Side-chain edits in a minibinder designed against ADP-ribosylation factor

The starting design is a 65-residue minibinder with three helices, modelled against a eukaryotic ADP-ribosylation factor, a small GTPase involved in membrane traffic. All structures and binding effects described here are computed, and none has been measured.

Target sequence: MGALASLFKRLSGSKEMRILMVGLDAAGKTTILYKLKLGEIVTTIPTIGFNVEVVEYKNICFTVWDVGGQDKIRPLWKHYFQNTQAIVFVVDCNDRERVGEAKEELMRMLAEDELTDSLLLVFANKQDLPNAMKAAEVTDKLGLHSLHNRGWYIQATCATSGDGLYEGLDWLSNQLKKKK

Starting design: SHYFHIWLIKIIQAILKNNKYSDDEIDILVELAEEYLEKYKDKELTKEELKKIVEEFYEEFKKRI

Predicted starting complex, target first:
Amino acid sequence: MGALASLFKRLSGSKEMRILMVGLDAAGKTTILYKLKLGEIVTTIPTIGFNVEVVEYKNICFTVWDVGGQDKIRPLWKHYFQNTQAIVFVVDCNDRERVGEAKEELMRMLAEDELTDSLLLVFANKQDLPNAMKAAEVTDKLGLHSLHNRGWYIQATCATSGDGLYEGLDWLSNQLKKKK
Amino acid sequence: SHYFHIWLIKIIQAILKNNKYSDDEIDILVELAEEYLEKYKDKELTKEELKKIVEEFYEEFKKRI
Repeated sequence: MGALASLFKRLSGSKEMRILMVGLDAAGKTTILYKLKLGEIVTTIPTIGFNVEVVEYKNICFTVWDVGGQDKIRPLWKHYFQNTQAIVFVVDCNDRERVGEAKEELMRMLAEDELTDSLLLVFANKQDLPNAMKAAEVTDKLGLHSLHNRGWYIQATCATSGDGLYEGLDWLSNQLKKKK
Repeated sequence: SHYFHIWLIKIIQAILKNNKYSDDEIDILVELAEEYLEKYKDKELTKEELKKIVEEFYEEFKKRI
């Protein structure tokens, strides 16, 4: 895990960097946050299930983001999106029934004007399961080859073991350095 | 701080996920959110302070609807 901390150290710099972790429920977002070992989950209002899931390291902030919801609240999101450098989209590769829903959520987020310049890293998660979709199948199902003028990468992962997290974040780190 | 903005958006999402609200009630929620964003836009807040403010926000929303 020193390698992941070293990656975040190389990513850190003078400008604010926001990375949104997105995906359907149970895709493994919380498990990835724990594997990063750089943040905490804070529970504050149990009666409505409110949790804040943030990994922070200096000027870098990872947060779990749910793109669903009411259109009336989207203007509140606009200011937050303006500083977003990357989207990390987590897919449950063992859940073929919901991959279409995952595509819809991804495409809605990518359509936000404030996110047009963001990088996309896809974690094709749960590769430890025997019938999980391979990264190539997920690429097709999400329509990633149709994305034009956007840097994207897909990485097979197992969040519970941590496999693939370094490789994906290393790609992201290298791409963000190029944008300097 | 930018953490307040994240926390406020996440509490709003939790509120809307937990119950169904009318258009008028959602308008109240948005207005209250804008008040809180303005009030705290230039402040450095601890996580203890963020917890208190988010709980206050939820209680105030419940009072206004």

The binder's first helix supplies most of the interface, lying across the target's strand residues Phe50, Val52 and Trp65 and reaching Ile73, Trp77 and Tyr80. The second helix meets target Lys72, Ile73 and Leu76, and the third flanks target Ile45 and Ile48. Each step applies one or more edits to the baseline, meaning the best design so far. Edits always refer to binder positions.

Step 1 is L16Y, in the first helix, where the leucine rests against target Gln70 and Ile73. The predicted effect is neutral, and the baseline stays. Tyrosine keeps both neighbors and reaches target Lys72, while binder Asp23 loses a backbone hydrogen bond to that lysine. The ring appears to fit without offering a net advantage.

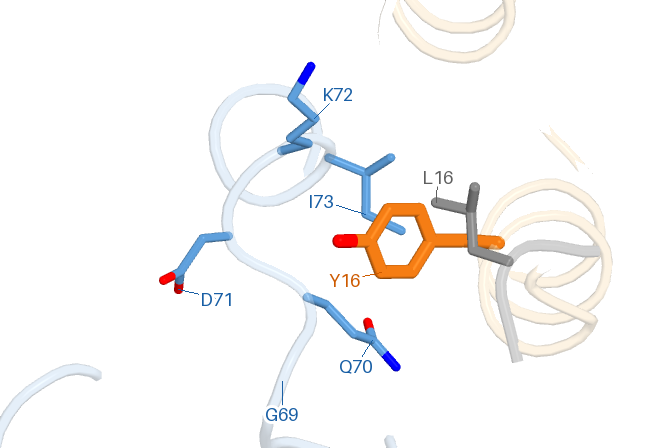
L16Y is shown with target Gln70, Lys72 and Ile73, with the old side chain gray, the new one orange and target residues blue, as in all the close-ups. Throughout, dashed lines are the polar contacts of just the one model drawn; the text goes by what most predictions agree on, which may be fewer bonds.

Step 2 combines I9L+I11F+E34K. In the first helix, Ile9 contacts target Trp65 and Trp77, and Ile11 contacts target Ile48 and Phe50; Glu34, in the second, only grazes target Leu76. Predicted binding is essentially unchanged, so the edits are set aside. Leu9 keeps Trp65 but trades Trp77 for target Leu76 and Tyr80, Phe11 keeps the same partners, and Lys34 settles against Leu76. The edits may each matter little, or their effects may cancel.

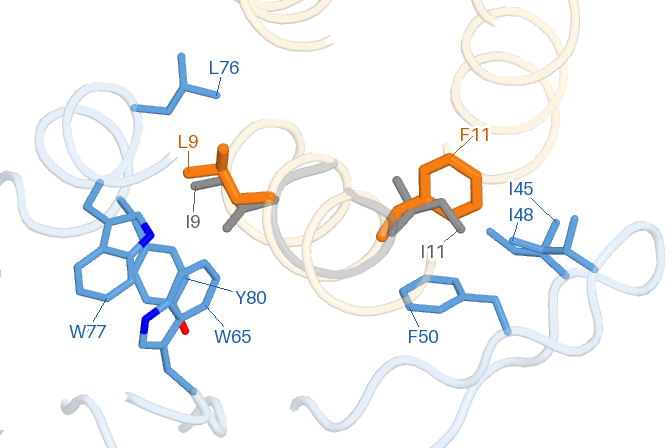
I9L and I11F are shown with target Ile48, Phe50, Trp65, Leu76, Trp77 and Tyr80.

Step 3 is K10F+I15T+E55D. Lys10, in the first helix, lies against target Phe50, forms a salt bridge with Glu53 and hydrogen-bonds to the backbone of Val64. Ile15 brushes target Ile48, and Glu55, in the third helix, touches target Ile45. Together the edits are predicted to destabilize the complex, and they are dropped. Phe10 gives up the polar bonds for contact with target Val52, Thr63, Val64, Trp65 and Tyr80. Thr15 remains marginal, and Asp55 hydrogen-bonds to target Thr47. The ring's broad contact does not ensure a gain, though no single edit can be blamed.

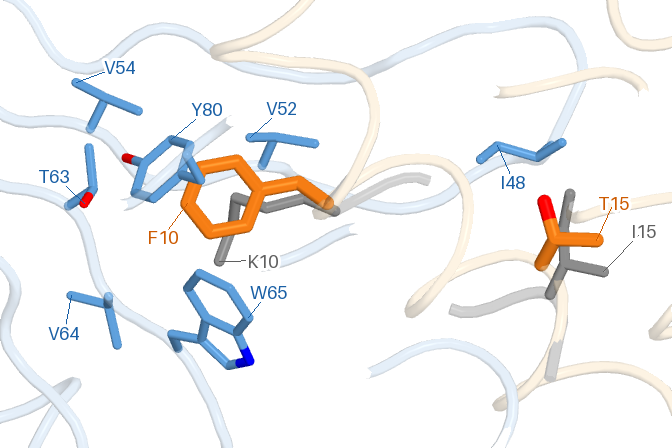
K10F and I15T are shown with target Ile48, Val52, Thr63, Val64, Trp65 and Tyr80.

Step 4 is I9F+K10L+L37F. Ile9 still touches target Trp65 and Trp77, Lys10 has its Phe50 contact and polar bonds, and Leu37, in the second helix, only just reaches target Leu76. The predicted effect is positive, and this design becomes the baseline. Phe9 retains both tryptophans and adds target Leu76 and Tyr80, Leu10 sits against target Val52, and Phe37 meets target Leu76 and His79. Fuller coverage of this largely hydrophobic patch probably outweighs the lysine's lost bonds, but the credit belongs to the three edits jointly.

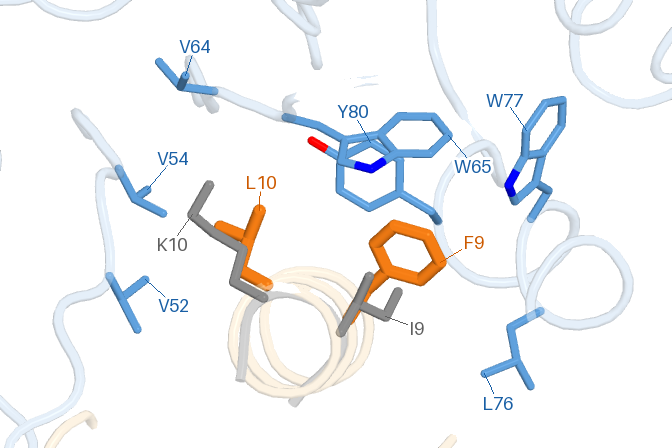
K10L and I9F are shown with target Val52, Trp65, Leu76, Trp77 and Tyr80.

Step 5, Q13S, concerns a first-helix glutamine that leans on target Trp65 and hydrogen-bonds to the backbone of Asp66. The edit is predicted to stabilize the complex and is carried forward. Serine forms hydrogen bonds with target Trp65 and Gln70, and binder Leu10 and Ile11 gain contact with target Tyr80 and Ile48, respectively, although some contacts around Gln70 to Ile73 lapse. A short polar side chain may let the helix seat more closely while satisfying nearby polar groups.

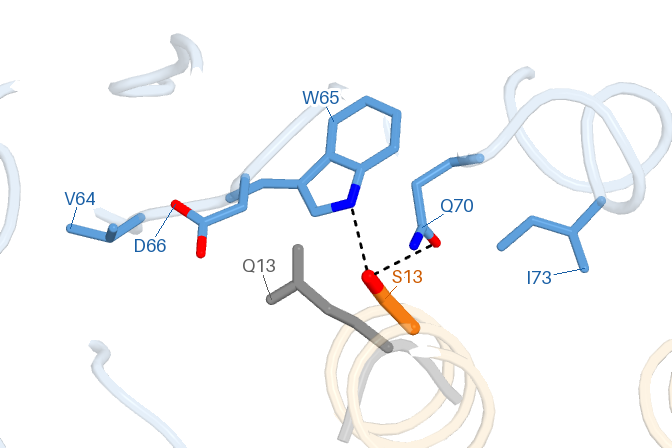
Q13S is shown with target Trp65, Asp66 and Gln70.

In step 6, Y58K replaces a third-helix tyrosine lying against target Ile48 and Phe50. The predicted effect is negative, leaving the baseline in place. Lysine only skims target Thr47 and Ile48, and binder Ile11, Val54 and Glu55 all lose contact with target Ile45. The ring probably covers this nonpolar edge, and supports the packing around it, better than a flexible charged chain can.

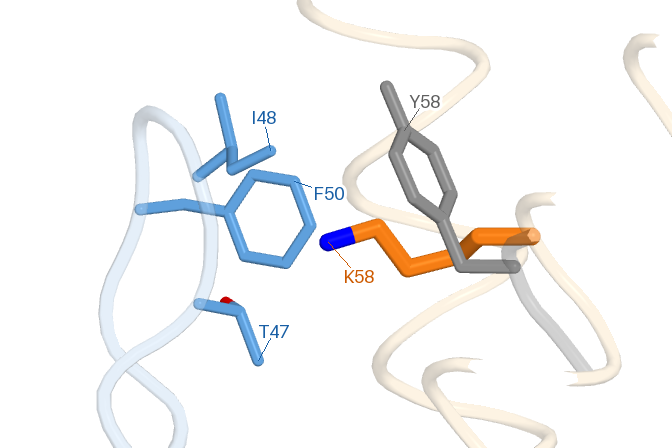
Y58K is shown with target Thr47, Ile48 and Phe50.

Step 7 tries E55Q, where the glutamate now touches target Ile45 and Thr47 and hydrogen-bonds to the latter. Predicted stability hardly moves, and the glutamate stays. Glutamine loses the Ile45 contact but keeps the bond to Thr47, suggesting that the negative charge is dispensable.

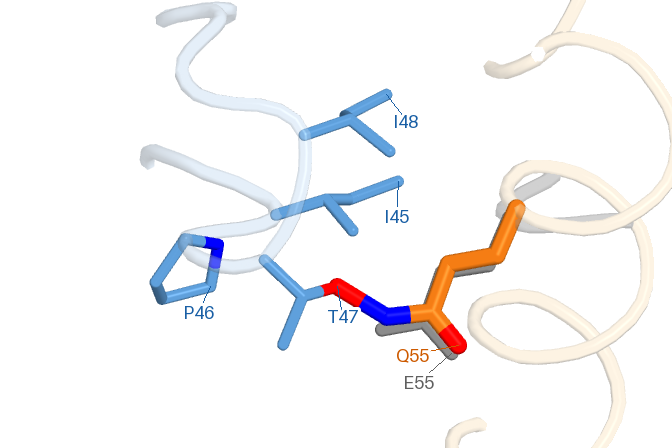
E55Q is shown with target Ile45 and Thr47.

Step 8 is I11F+K17E+V54T. In the first helix, Ile11 contacts target Ile45, Ile48 and Val52, and Lys17 forms a salt bridge with target Asp66; Val54, in the third, touches target Ile45. The combination is predicted to destabilize the complex severely and is discarded. Phe11 shifts to target Thr44, Ile48 and Phe50, Glu17 places a like charge near Asp66, and Thr54 has no persistent partner. Binder Ser13 also loses both hydrogen bonds, and Glu55 its bond to Thr47. Charge repulsion and weaker packing around Ile45 are plausible causes that cannot be separated here. Phe11 also appeared in the neutral step 2, although on an earlier baseline.

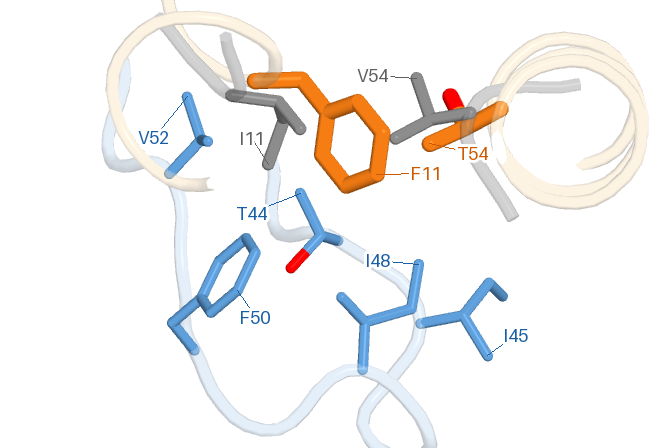
I11F and V54T are shown with target Thr44, Ile45, Ile48, Phe50 and Val52.

Step 9 brings together S13F+L50Q+K51I. Ser13 holds its hydrogen bonds to target Trp65 and Gln70. In the third helix, Leu50 has no lasting target contact, and Lys51 lightly touches target Thr43, Thr44 and Ile45. For this set the predicted effect is negative, and the baseline is retained. Phe13 lies against target Trp65, Asp66 and Gln70 without the hydrogen bonds, Gln50 remains off the interface, and Ile51 only grazes Ile45. The result fits a preference for a small polar residue at position 13, but making binder position 50 polar could also weaken the binder's own fold.

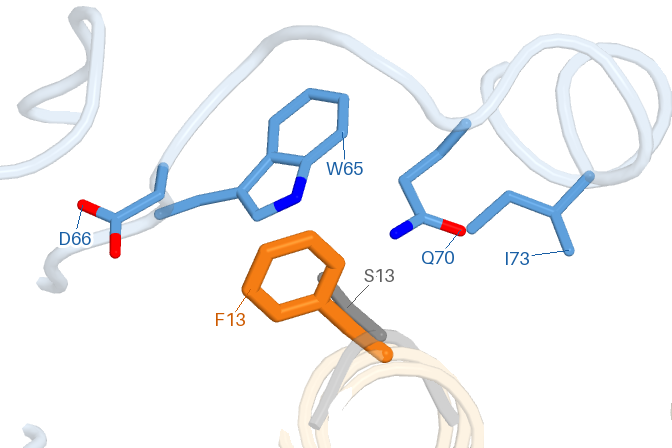
S13F is shown with target Trp65, Asp66 and Gln70.

Step 10 is I15A, at a first-helix isoleucine that now contacts target Phe50. The complex is predicted to be destabilized, so isoleucine is kept. Alanine still touches Phe50, and the contact pattern alone does not explain the loss. A methyl group presumably buries less of the ring; the threonine in step 3 is compatible with a need for nonpolar bulk here, though it came with other edits.

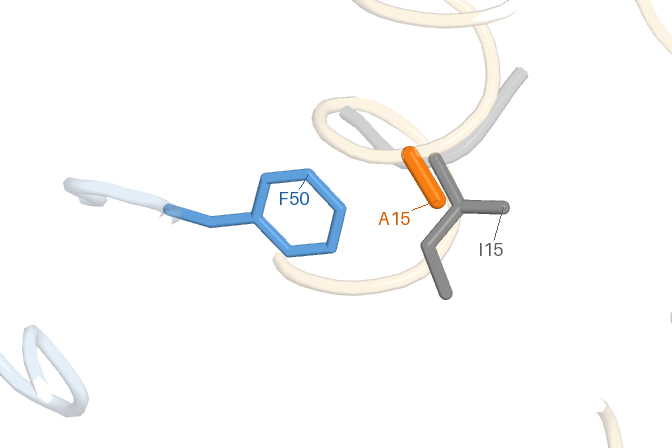
I15A is shown with target Phe50.

Step 11, A14L, edits the neighboring alanine, which also touches target Phe50. No appreciable change in binding is predicted, and the baseline stands. Leucine keeps the contact while binder Tyr58 loses its own with Phe50, so the added bulk may simply replace packing that was already there.

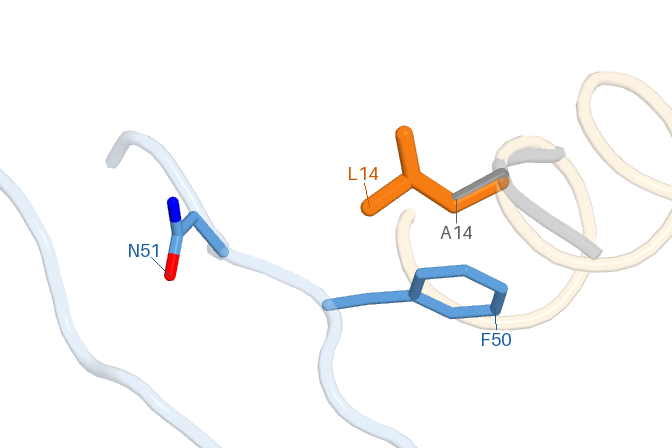
A14L is shown with target Phe50 and Asn51.

Step 12 is H5N, near the start of the first helix, where the histidine now rests against target Gln82. Here the predicted effect is positive, and the edit joins the baseline. Asparagine hydrogen-bonds to Gln82 and to the backbone of target His79, and also lies against that histidine. Its compact amide, which can both donate and accept hydrogen bonds, seems well matched to this polar rim.

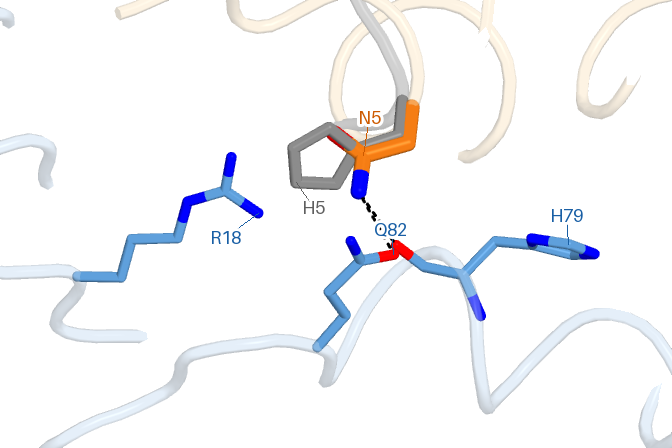
H5N is shown with target Arg18, His79 and Gln82.

Step 13 returns to position 16 with L16M, the leucine now touching only target Ile73. The edit is predicted neither to stabilize nor to destabilize the complex and is not adopted. Methionine makes the same contact. Together with the tyrosine of step 1, this suggests a site that accepts several fairly large, mostly nonpolar side chains.

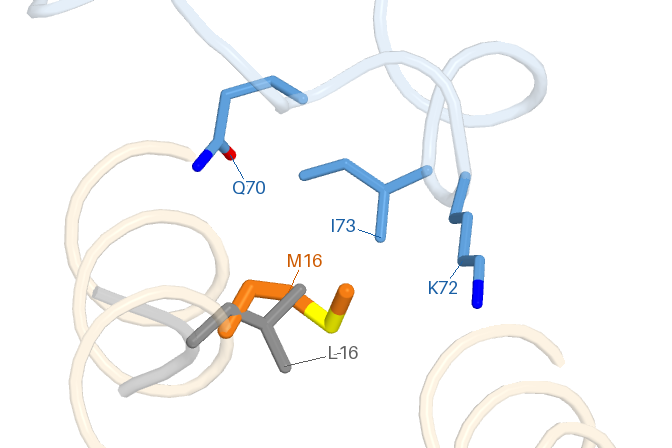
L16M is shown with target Gln70, Lys72 and Ile73.

In step 14, E34P replaces a second-helix glutamate that contacts target Leu76 and hydrogen-bonds to His79. The edit has a negative predicted effect and is rejected. Proline keeps the Leu76 contact but loses the hydrogen bond, and the salt bridge to target Lys72 passes from binder Asp23 to Asp27. Proline lacks a backbone NH and probably distorts the helix. That may matter more than the side chain's charge, since lysine was tolerated here among the edits of step 2.

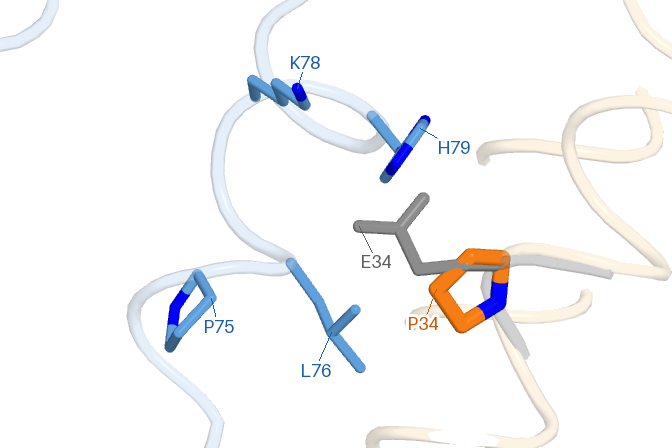
E34P is shown with target Leu76 and His79.

Step 15 is Y3H, in the binder's N-terminal loop, where the tyrosine lies against target Glu56 and Cys61. Predicted binding stays about level, and tyrosine remains. Histidine keeps the Glu56 contact and adds a hydrogen bond to it but leaves Cys61, apparently an even exchange at this peripheral site.

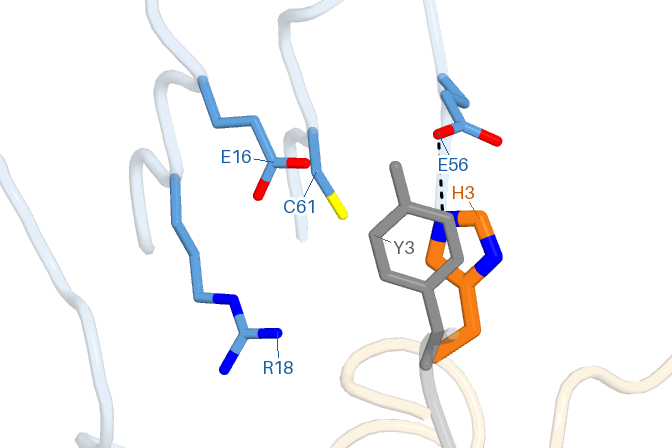
Y3H is shown with target Glu56 and Cys61.

Step 16, I6Q, alters a first-helix isoleucine in contact with target Arg18, Thr63 and Tyr80. The predicted effect is negligible, and the baseline is unchanged. Glutamine keeps Thr63 and Tyr80 and loses Arg18, while binder Leu10 gains contact with Thr63. These partly polar surroundings seem to accommodate either side chain.

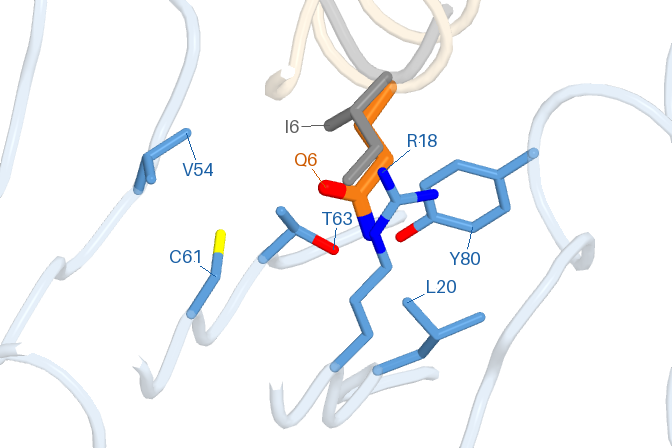
I6Q is shown with target Arg18, Thr63 and Tyr80.

The best design overall is the baseline from step 12, carrying H5N+I9F+K10L+Q13S+L37F. Relative to the start, these edits are predicted to stabilize the complex substantially, and the interface is modelled with confidence.

Final design: SHYFNIWLFLIISAILKNNKYSDDEIDILVELAEEYFEKYKDKELTKEELKKIVEEFYEEFKKRI

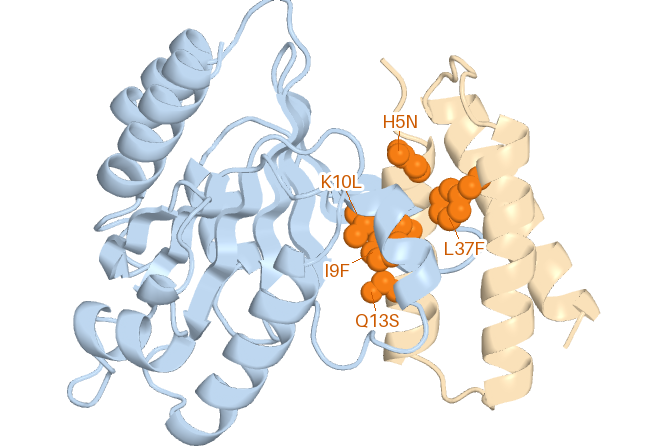
The whole final complex is shown with the target pale blue, the binder pale orange and the side chains that differ from the start as orange spheres.

For this target, the predictions favor a helix with a hydrophobic face covering Val52, Trp65, Ile73, Leu76, Trp77 and Tyr80. Binder Phe9 and Leu10 provide much of that cover, with Phe37 extending it to target His79, although these three are supported only as a group. The target's Ile45, Ile48 and Phe50 form another nonpolar surface, where the predictions favor a bulky aliphatic residue at binder position 15 and an aromatic one at 58, alongside Ile11 and Val54. Compact hydrogen-bonding side chains are favored at two sites: serine at binder position 13, facing target Trp65 and Gln70, and asparagine at 5, facing target His79 and Gln82.

Binder positions 3, 6, 14, 16 and 55 tolerate the alternatives tried singly, with no predicted gain. The predictions argue against alanine at binder position 15, lysine at 58 and proline at 34. Less certainly, because they were tried only in combinations, they also disfavor a large ring at binder position 13, a polar residue at 54 and a negative charge at 17, next to target Asp66.